The target is the UPF0145 protein Dred_2155 from Desulforamulus reducens.

Target sequence: MIITTTGIIEGKPIRQYFGLVNGEAIMGANVVRDIFASITDIVGGRSGAYESKLAHAREIALEEMTEQARRMGANAIVGVDLDYEVIREGMLMVSASGTAVQI

Starting binder sequence: PSLAERLAALAKRLIRFAIITVGRIVRKAIKVEEEENGKMSPKERKEFAKEIAKKALPIVLRKIARNMPRTLKKAQ

Predicted structure:
């Protein structure tokens, strides 16, 4: 599955549009607090743990979006955006969205 | 089908997408809340779900709007 933030892929015309796809991961207060605590300790060599937690949330969101596109028969997703949204105090959502296509 | 009919069909698909997506977000938020703070009573869960849906709906609508030009190409 090809994933891009651009609306097209140079040299590969879009043959079909399947529609909007979305995926998300939600982090609660304990995880959000741990991420911010890890940022303050970066000089102490703990940046790997912070990056791992945040990267994992992004991976979950992207994989869920990708699975939706795959079920539609797509081989690419264009116009992909990643957003970080506060859905309540202490709860952060990583959201991926884009347009499933066939190239 | 007329343009009006194609736009109506598109609107139905987008409404269904929004309902399903908000529902998925609500379910995930409930799971996270209960993992951190313990099981909610049925009444507490219903109120929590309303709170989350209220926050999630405008987020999902914004994603629909951002992707509308490509979504209209599918309708053609």

All structures and outcomes described here were predicted by computation, and none was measured in an experiment.

The first candidate carried Lys28→His/Lys74→Tyr. In the binder's first helix, Lys28 formed salt bridges with target Glu24 and Glu64, hydrogen-bonded to the Glu24 backbone and touched Ile26. In its second helix, Lys74 lay against target Tyr17 and Phe18. The pair was predicted to weaken binding. His28 kept only Ile26, and Tyr74 only Tyr17. A shorter, mostly neutral histidine probably could not replace lysine between two acidic side chains.

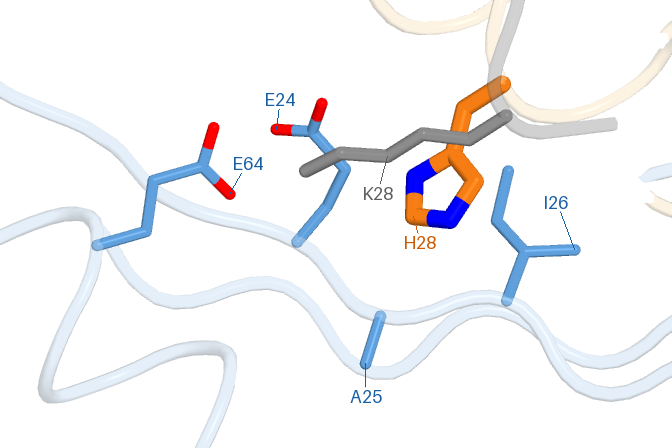
Lys28→His is shown with the old side chain in gray, the new one in orange, and target Glu24, Ile26 and Glu64 in blue. Each close-up shows one of several predicted models, with close polar atoms joined by dashes; a bond that most other predictions lack is treated as absent in the text.

Next came Ala29→Ile/Arg70→Ser. First-helix Ala29 only grazed the target, while second-helix Arg70 rested on target Tyr17 and Thr99, hydrogen-bonding to the latter. These swaps were predicted to be tolerated, without gain, so the starting design remained the current lead. Ile29 reached target Ile26 and Ile87. Ser70 preserved the arginine's contacts, suggesting that they did not require a positive charge.

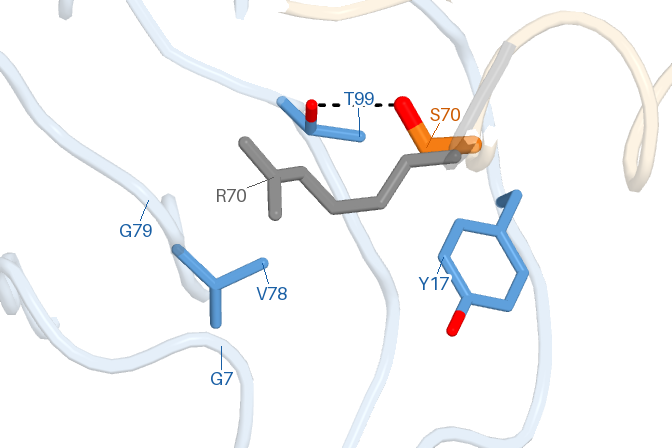
Arg70→Ser is shown near target Tyr17 and Thr99.

Phe48→Ile/Glu51→Trp altered two second-helix residues that met target Arg88, the first through packing and the second through a salt bridge. Predicted binding stayed about level. Both replacements lay against Arg88, and tryptophan's contact may have made up for the lost charge pair.

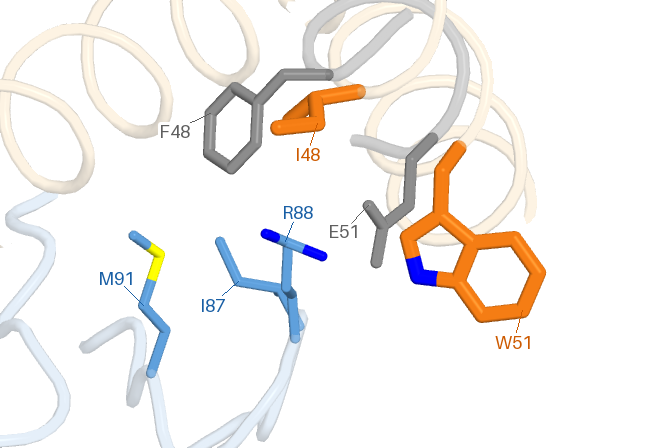
Phe48→Ile/Glu51→Trp appears beside target Ile87, Arg88 and Met91.

In Ala29→Ile/Ile64→Leu, the scarcely engaged alanine changed along with second-helix Ile64, which touched target Leu20. The combination was predicted to be neutral. Leu64 retained that contact, and Ile29 met target Ile26, Ile87 and Arg88. Binder Lys28 lost some packing, however, perhaps cancelling the gain.

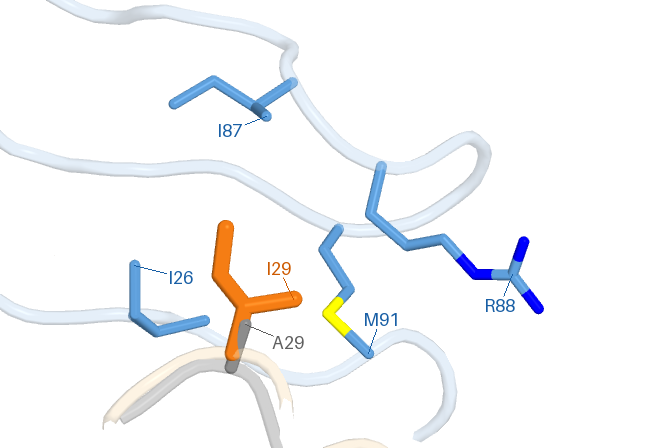
Ala29→Ile is drawn with target Ile26, Ile87, Arg88 and Met91.

The fifth candidate was Ile25→Trp/Val32→Phe/Arg70→Thr. On the first helix, Ile25 contacted target Glu24 and Met93, and Val32 contacted target Ile26 and Met91, while Arg70 supplied its hydrogen bond to target Thr99. Together the swaps were predicted to be damaging. Both aromatic rings touched more of the target, but the Thr99 bond vanished, as did the salt bridge from binder Arg24 to target Glu64. The added bulk may have displaced useful polar interactions.

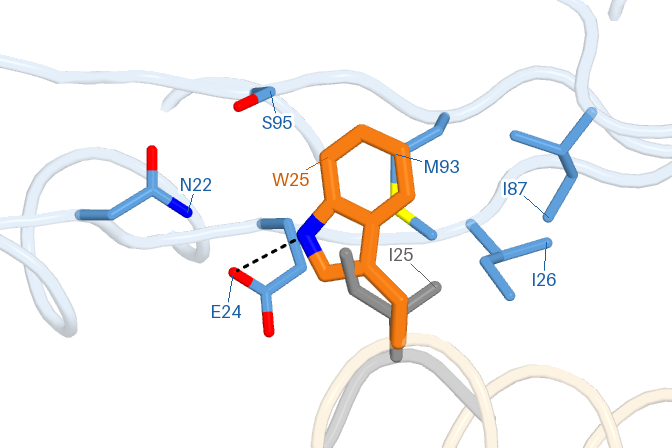
Ile25→Trp is shown among target Glu24, Ile87, Met93 and Ser95.

Lys63→Trp/Arg66→His replaced two positive residues on the second helix. Lys63 paired with target Asp83, hydrogen-bonded to Ser95 and touched Ser97, while Arg66 bridged target Asp81 and Asp83. Little change in binding was predicted. His66 hardly reached the target, but Trp63 spread across its Asn22, Met93, Ser95 and Ser97, plausibly compensating for the missing salt bridges.

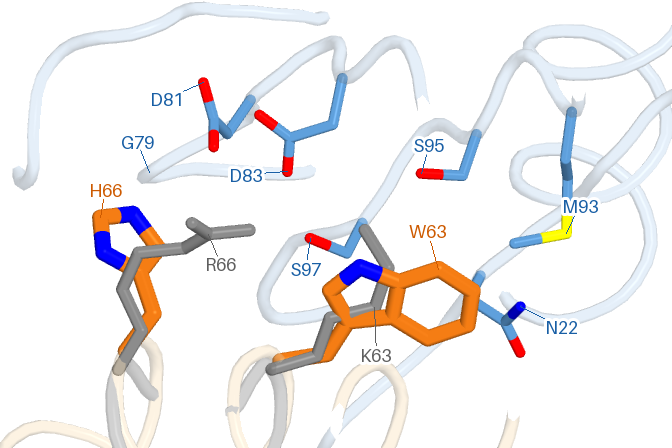
Lys63→Trp/Arg66→His appears with target Asn22, Asp81, Asp83, Met93, Ser95 and Ser97.

Glu51→Trp/Ile59→Tyr/Arg70→Tyr changed the binder's partners for target Arg88 and Thr99, along with second-helix Ile59, which sat against target Glu85 and Met93. The set was predicted to leave binding much as it was. Tyr59 hydrogen-bonded to target Asn22 and Ser95, and Tyr70 reached target Gly7. Losses may have balanced these gains, since position 70's hydrogen bond, position 51's salt bridge and some packing around target Ile87 and Arg88 disappeared.

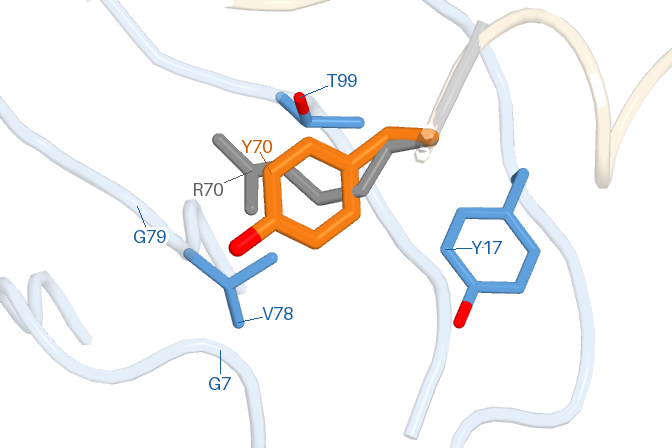
Arg70→Tyr is drawn near target Gly7, Tyr17 and Thr99.

The eighth candidate combined Lys28→Arg/Phe48→Leu/Lys74→Leu. Lys28 had engaged the target's Glu24 and Glu64, Phe48 its Arg88, and Lys74 its Tyr17 and Phe18. This design was predicted to strengthen binding slightly and became the current lead. Arg28 kept both salt bridges and the backbone hydrogen bond but lost target Ile26, and both leucines retained their predecessors' partners. These contacts alone did not reveal which swap helped.

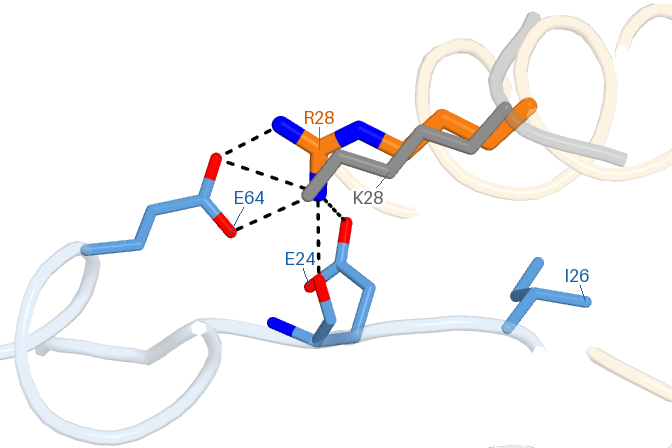
Lys28→Arg is shown facing target Glu24, Ile26 and Glu64.

Arg28→Lys/Leu48→Phe then reversed two of those swaps, at the positions facing the target's glutamate pair and Arg88. The reversal was predicted to be advantageous and was carried forward. Lys28 regained its packing against target Glu24 and Ile26. The current lead now differed from the start only by Lys74→Leu, which isolated that swap as beneficial. A hydrophobic side chain probably suited the aromatic target residues Tyr17 and Phe18 better than a charged one.

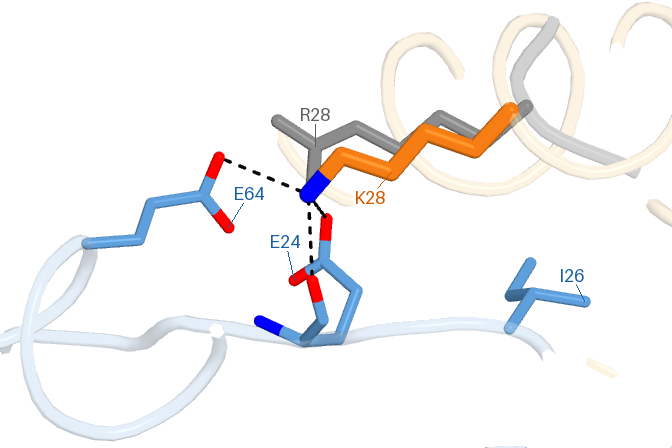
Arg28→Lys is shown facing target Glu24, Ile26 and Glu64.

Lys28→Asn/Arg66→Tyr/Lys73→Ile involved the lysine at the target's glutamate pair, the arginine at its aspartate pair, and second-helix Lys73, which touched target Tyr17. Binding was predicted to weaken sharply. Ile73 still met Tyr17 and Tyr66 lay on target Asp81, but Asn28 made almost no contact. Removing salt bridges from two acidic patches at once likely explained the size of the drop.

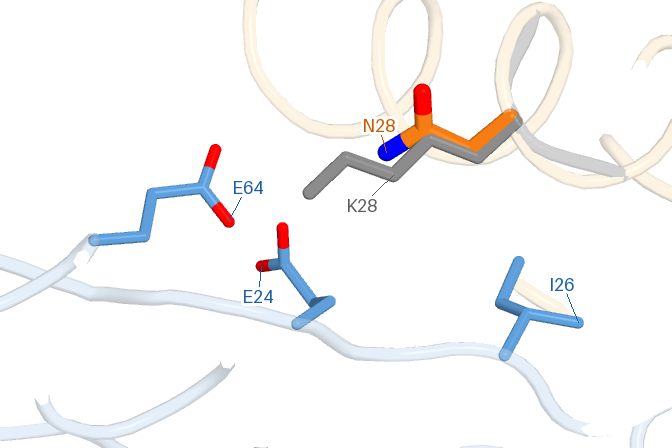
Lys28→Asn appears alongside target Glu24, Ile26 and Glu64.

In Met68→Leu/Leu74→Ile, second-helix Met68 had no lasting target contact, while Leu74 covered target Tyr17 and Phe18. The swaps were predicted to be tolerated, leaving the current lead in place. The contacts did not change, suggesting that either branched hydrophobic residue could serve at position 74.

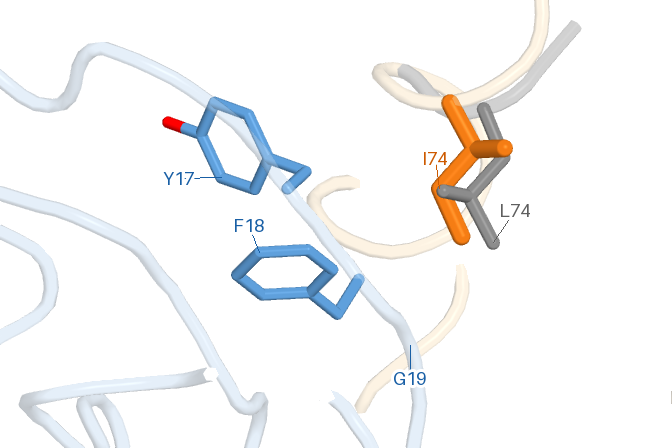
Leu74→Ile is drawn with target Tyr17, Phe18 and Gly19.

The twelfth candidate, Ile25→Tyr/Arg70→Phe, exchanged the isoleucine on target Glu24 and Met93 and the arginine on target Tyr17 and Thr99. It was predicted to weaken binding. Tyr25 added a hydrogen bond to target Asn22, while Phe70 packed more widely but could not hydrogen-bond to Thr99. Binder Arg24 and Arg66 also lost their respective salt bridges to target Glu64 and Asp83. As with tryptophan, a large ring at position 25 may have unsettled the interface, although position 70 changed both times.

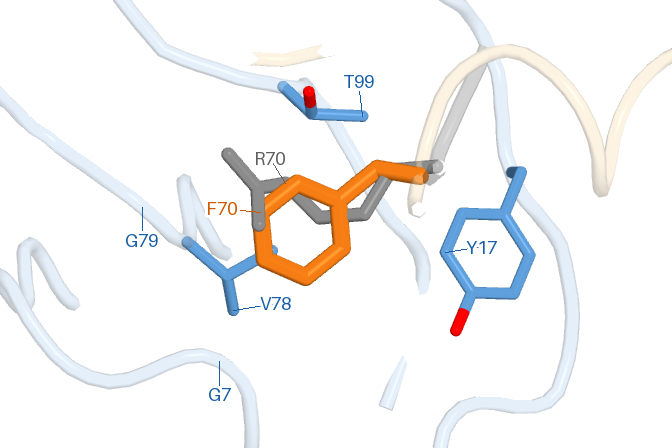
Arg70→Phe is shown among target Gly7, Tyr17, Val78, Gly79 and Thr99.

Arg24→Thr/Glu36→Tyr modified the first helix. Binder Arg24 formed salt bridges with target Glu24 and Glu64, and binder Glu36 hydrogen-bonded to the backbone of target Ala29 and Asn30. The predicted effect on binding was negligible. Thr24 only brushed the target, whereas Tyr36 lay on target Gly28 and Asn30 and hydrogen-bonded to the latter. Either the arginine's salt bridges were dispensable or the tyrosine offset their loss.

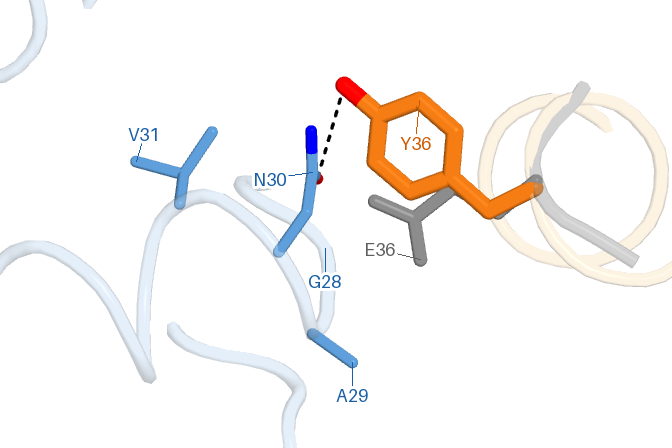
Glu36→Tyr appears beside target Gly28, Ala29 and Asn30.

Lys28→Ile/Phe48→Gln revisited the lysine between the target's glutamates and the phenylalanine on its Arg88. This pairing was predicted to be damaging. Gln48 hydrogen-bonded to Arg88, but Ile28 touched only target Ile26, and binder Arg24 lost its salt bridges too. Leaving both glutamates without a positive partner was the likely cost.

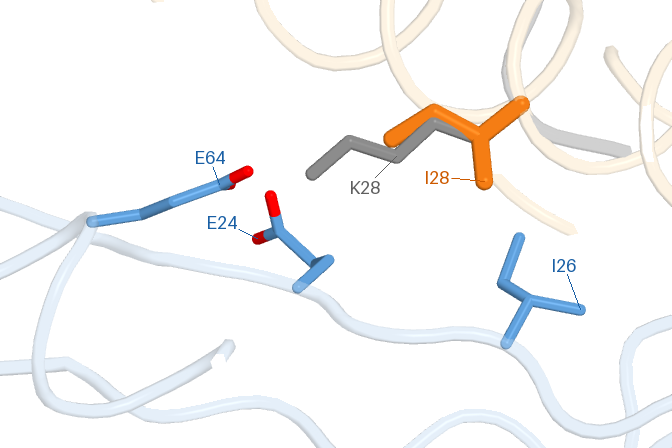
Lys28→Ile is drawn near target Glu24, Ile26 and Glu64.

The fifteenth candidate carried Lys63→Ile/Leu74→Ile. In the current lead, Lys63 bonded to target Asp83 and Ser95 and touched Asn22 and Ser97, while Leu74 rested on target Tyr17 and Phe18. The swaps were predicted to strengthen binding, and both were kept. Ile63 gave up the polar bonds and settled against target Leu20 and Ser97, while Ile74 held the same partners as leucine. Because Leu74→Ile had appeared in a neutral candidate, hydrophobic contact with Leu20 seemed the likelier cause, though Lys63→Ile was never tried alone.

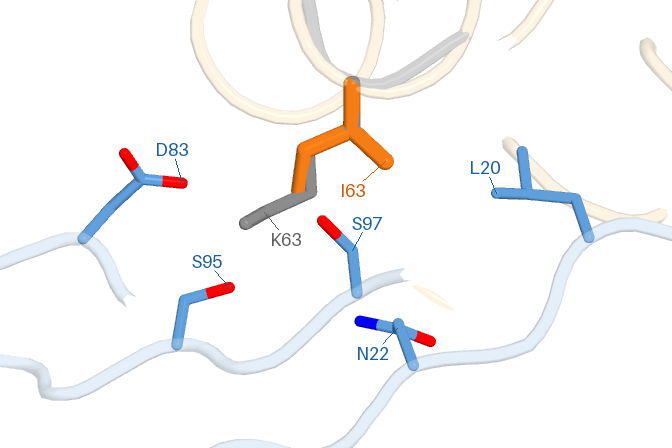
Lys63→Ile is shown with target Leu20, Asn22, Asp83, Ser95 and Ser97.

Arg27→Lys/Thr71→Leu followed. First-helix Arg27 made no persistent target contact, and second-helix Thr71 just skimmed target Leu20. Predicted to be slightly advantageous, this candidate became the current lead. Lys27 stayed out of the interface, whereas Leu71 packed against target Gly19 and Leu20, and binder Asn67 gained a hydrogen bond to the backbone of target Thr99. A wider hydrophobic patch was a plausible reason, although the two swaps were not separated.

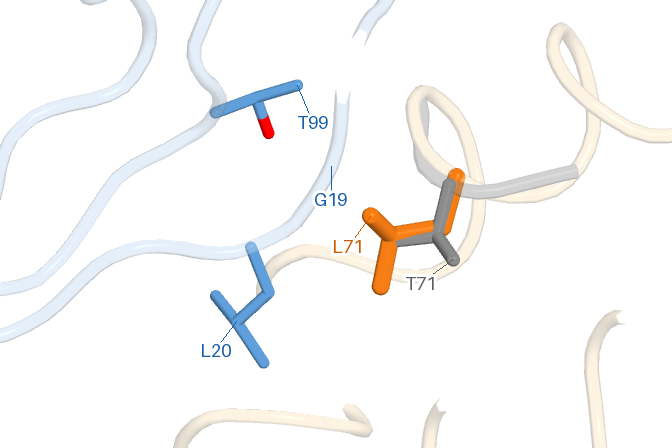
Thr71→Leu appears next to target Gly19, Leu20 and Thr99.

Val32→Met/Glu51→Tyr/Arg70→Tyr replaced the valine on target Ile26 and Met91, the glutamate paired with target Arg88, and the arginine bonded to target Thr99. No appreciable change in binding was predicted, and the swaps were not kept. Met32 additionally reached target Gly28, Tyr51 lay on Arg88, and Tyr70 extended to target Gly7 and Gly79. The extra packing apparently only balanced the lost salt bridge, hydrogen bond and contacts around target Ile87 and Arg88.

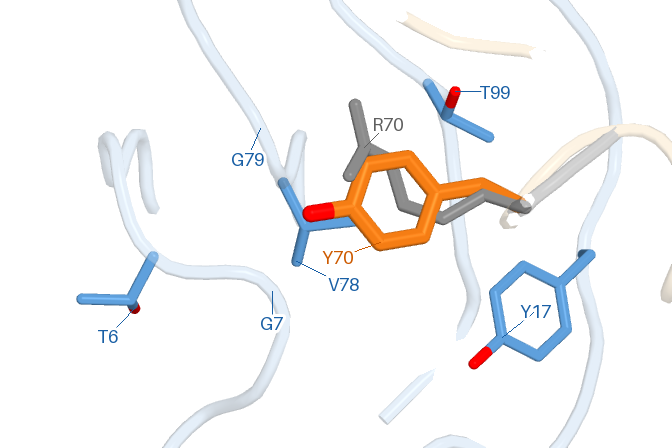
Arg70→Tyr is drawn among target Gly7, Tyr17, Gly79 and Thr99.

The best design overall was the sixteenth candidate. It differed from the start by Arg27→Lys/Lys63→Ile/Thr71→Leu/Lys74→Ile, a combination predicted to strengthen binding greatly.

Final binder sequence: PSLAERLAALAKRLIRFAIITVGRIVKKAIKVEEEENGKMSPKERKEFAKEIAKKALPIVLRIIARNMPRLLKIAQ

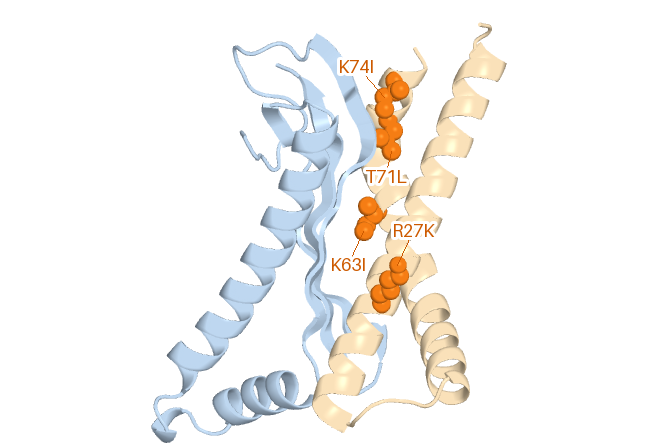
The whole final complex is shown with the target in pale blue, the binder in pale orange, and the side chains that differ from the start as orange spheres.

Against this target, the predictions favored branched hydrophobic side chains at binder positions 63, 71 and 74, covering the target strand from Tyr17 to Leu20. They also favored a long positive side chain, probably best lysine, at position 28 to meet target Glu24 and Glu64. The best design retained compact hydrophobic residues at 25 and 32, Arg62 and Arg66 against the target's acidic Glu85, Asp81 and Asp83, and Glu33, Phe48 and Glu51 around target Arg88, although positions 48, 51 and 66 tolerated some alternatives.

The predictions disfavored every candidate that removed the charge at position 28 or put a large aromatic ring at 25, though those swaps always came with others. Candidates with rings at 51 or 70 brought no predicted gain, even when they touched more of the target. The favored binder added modestly sized hydrophobic residues where the target was nonpolar and kept its charge pairing at the two glutamates.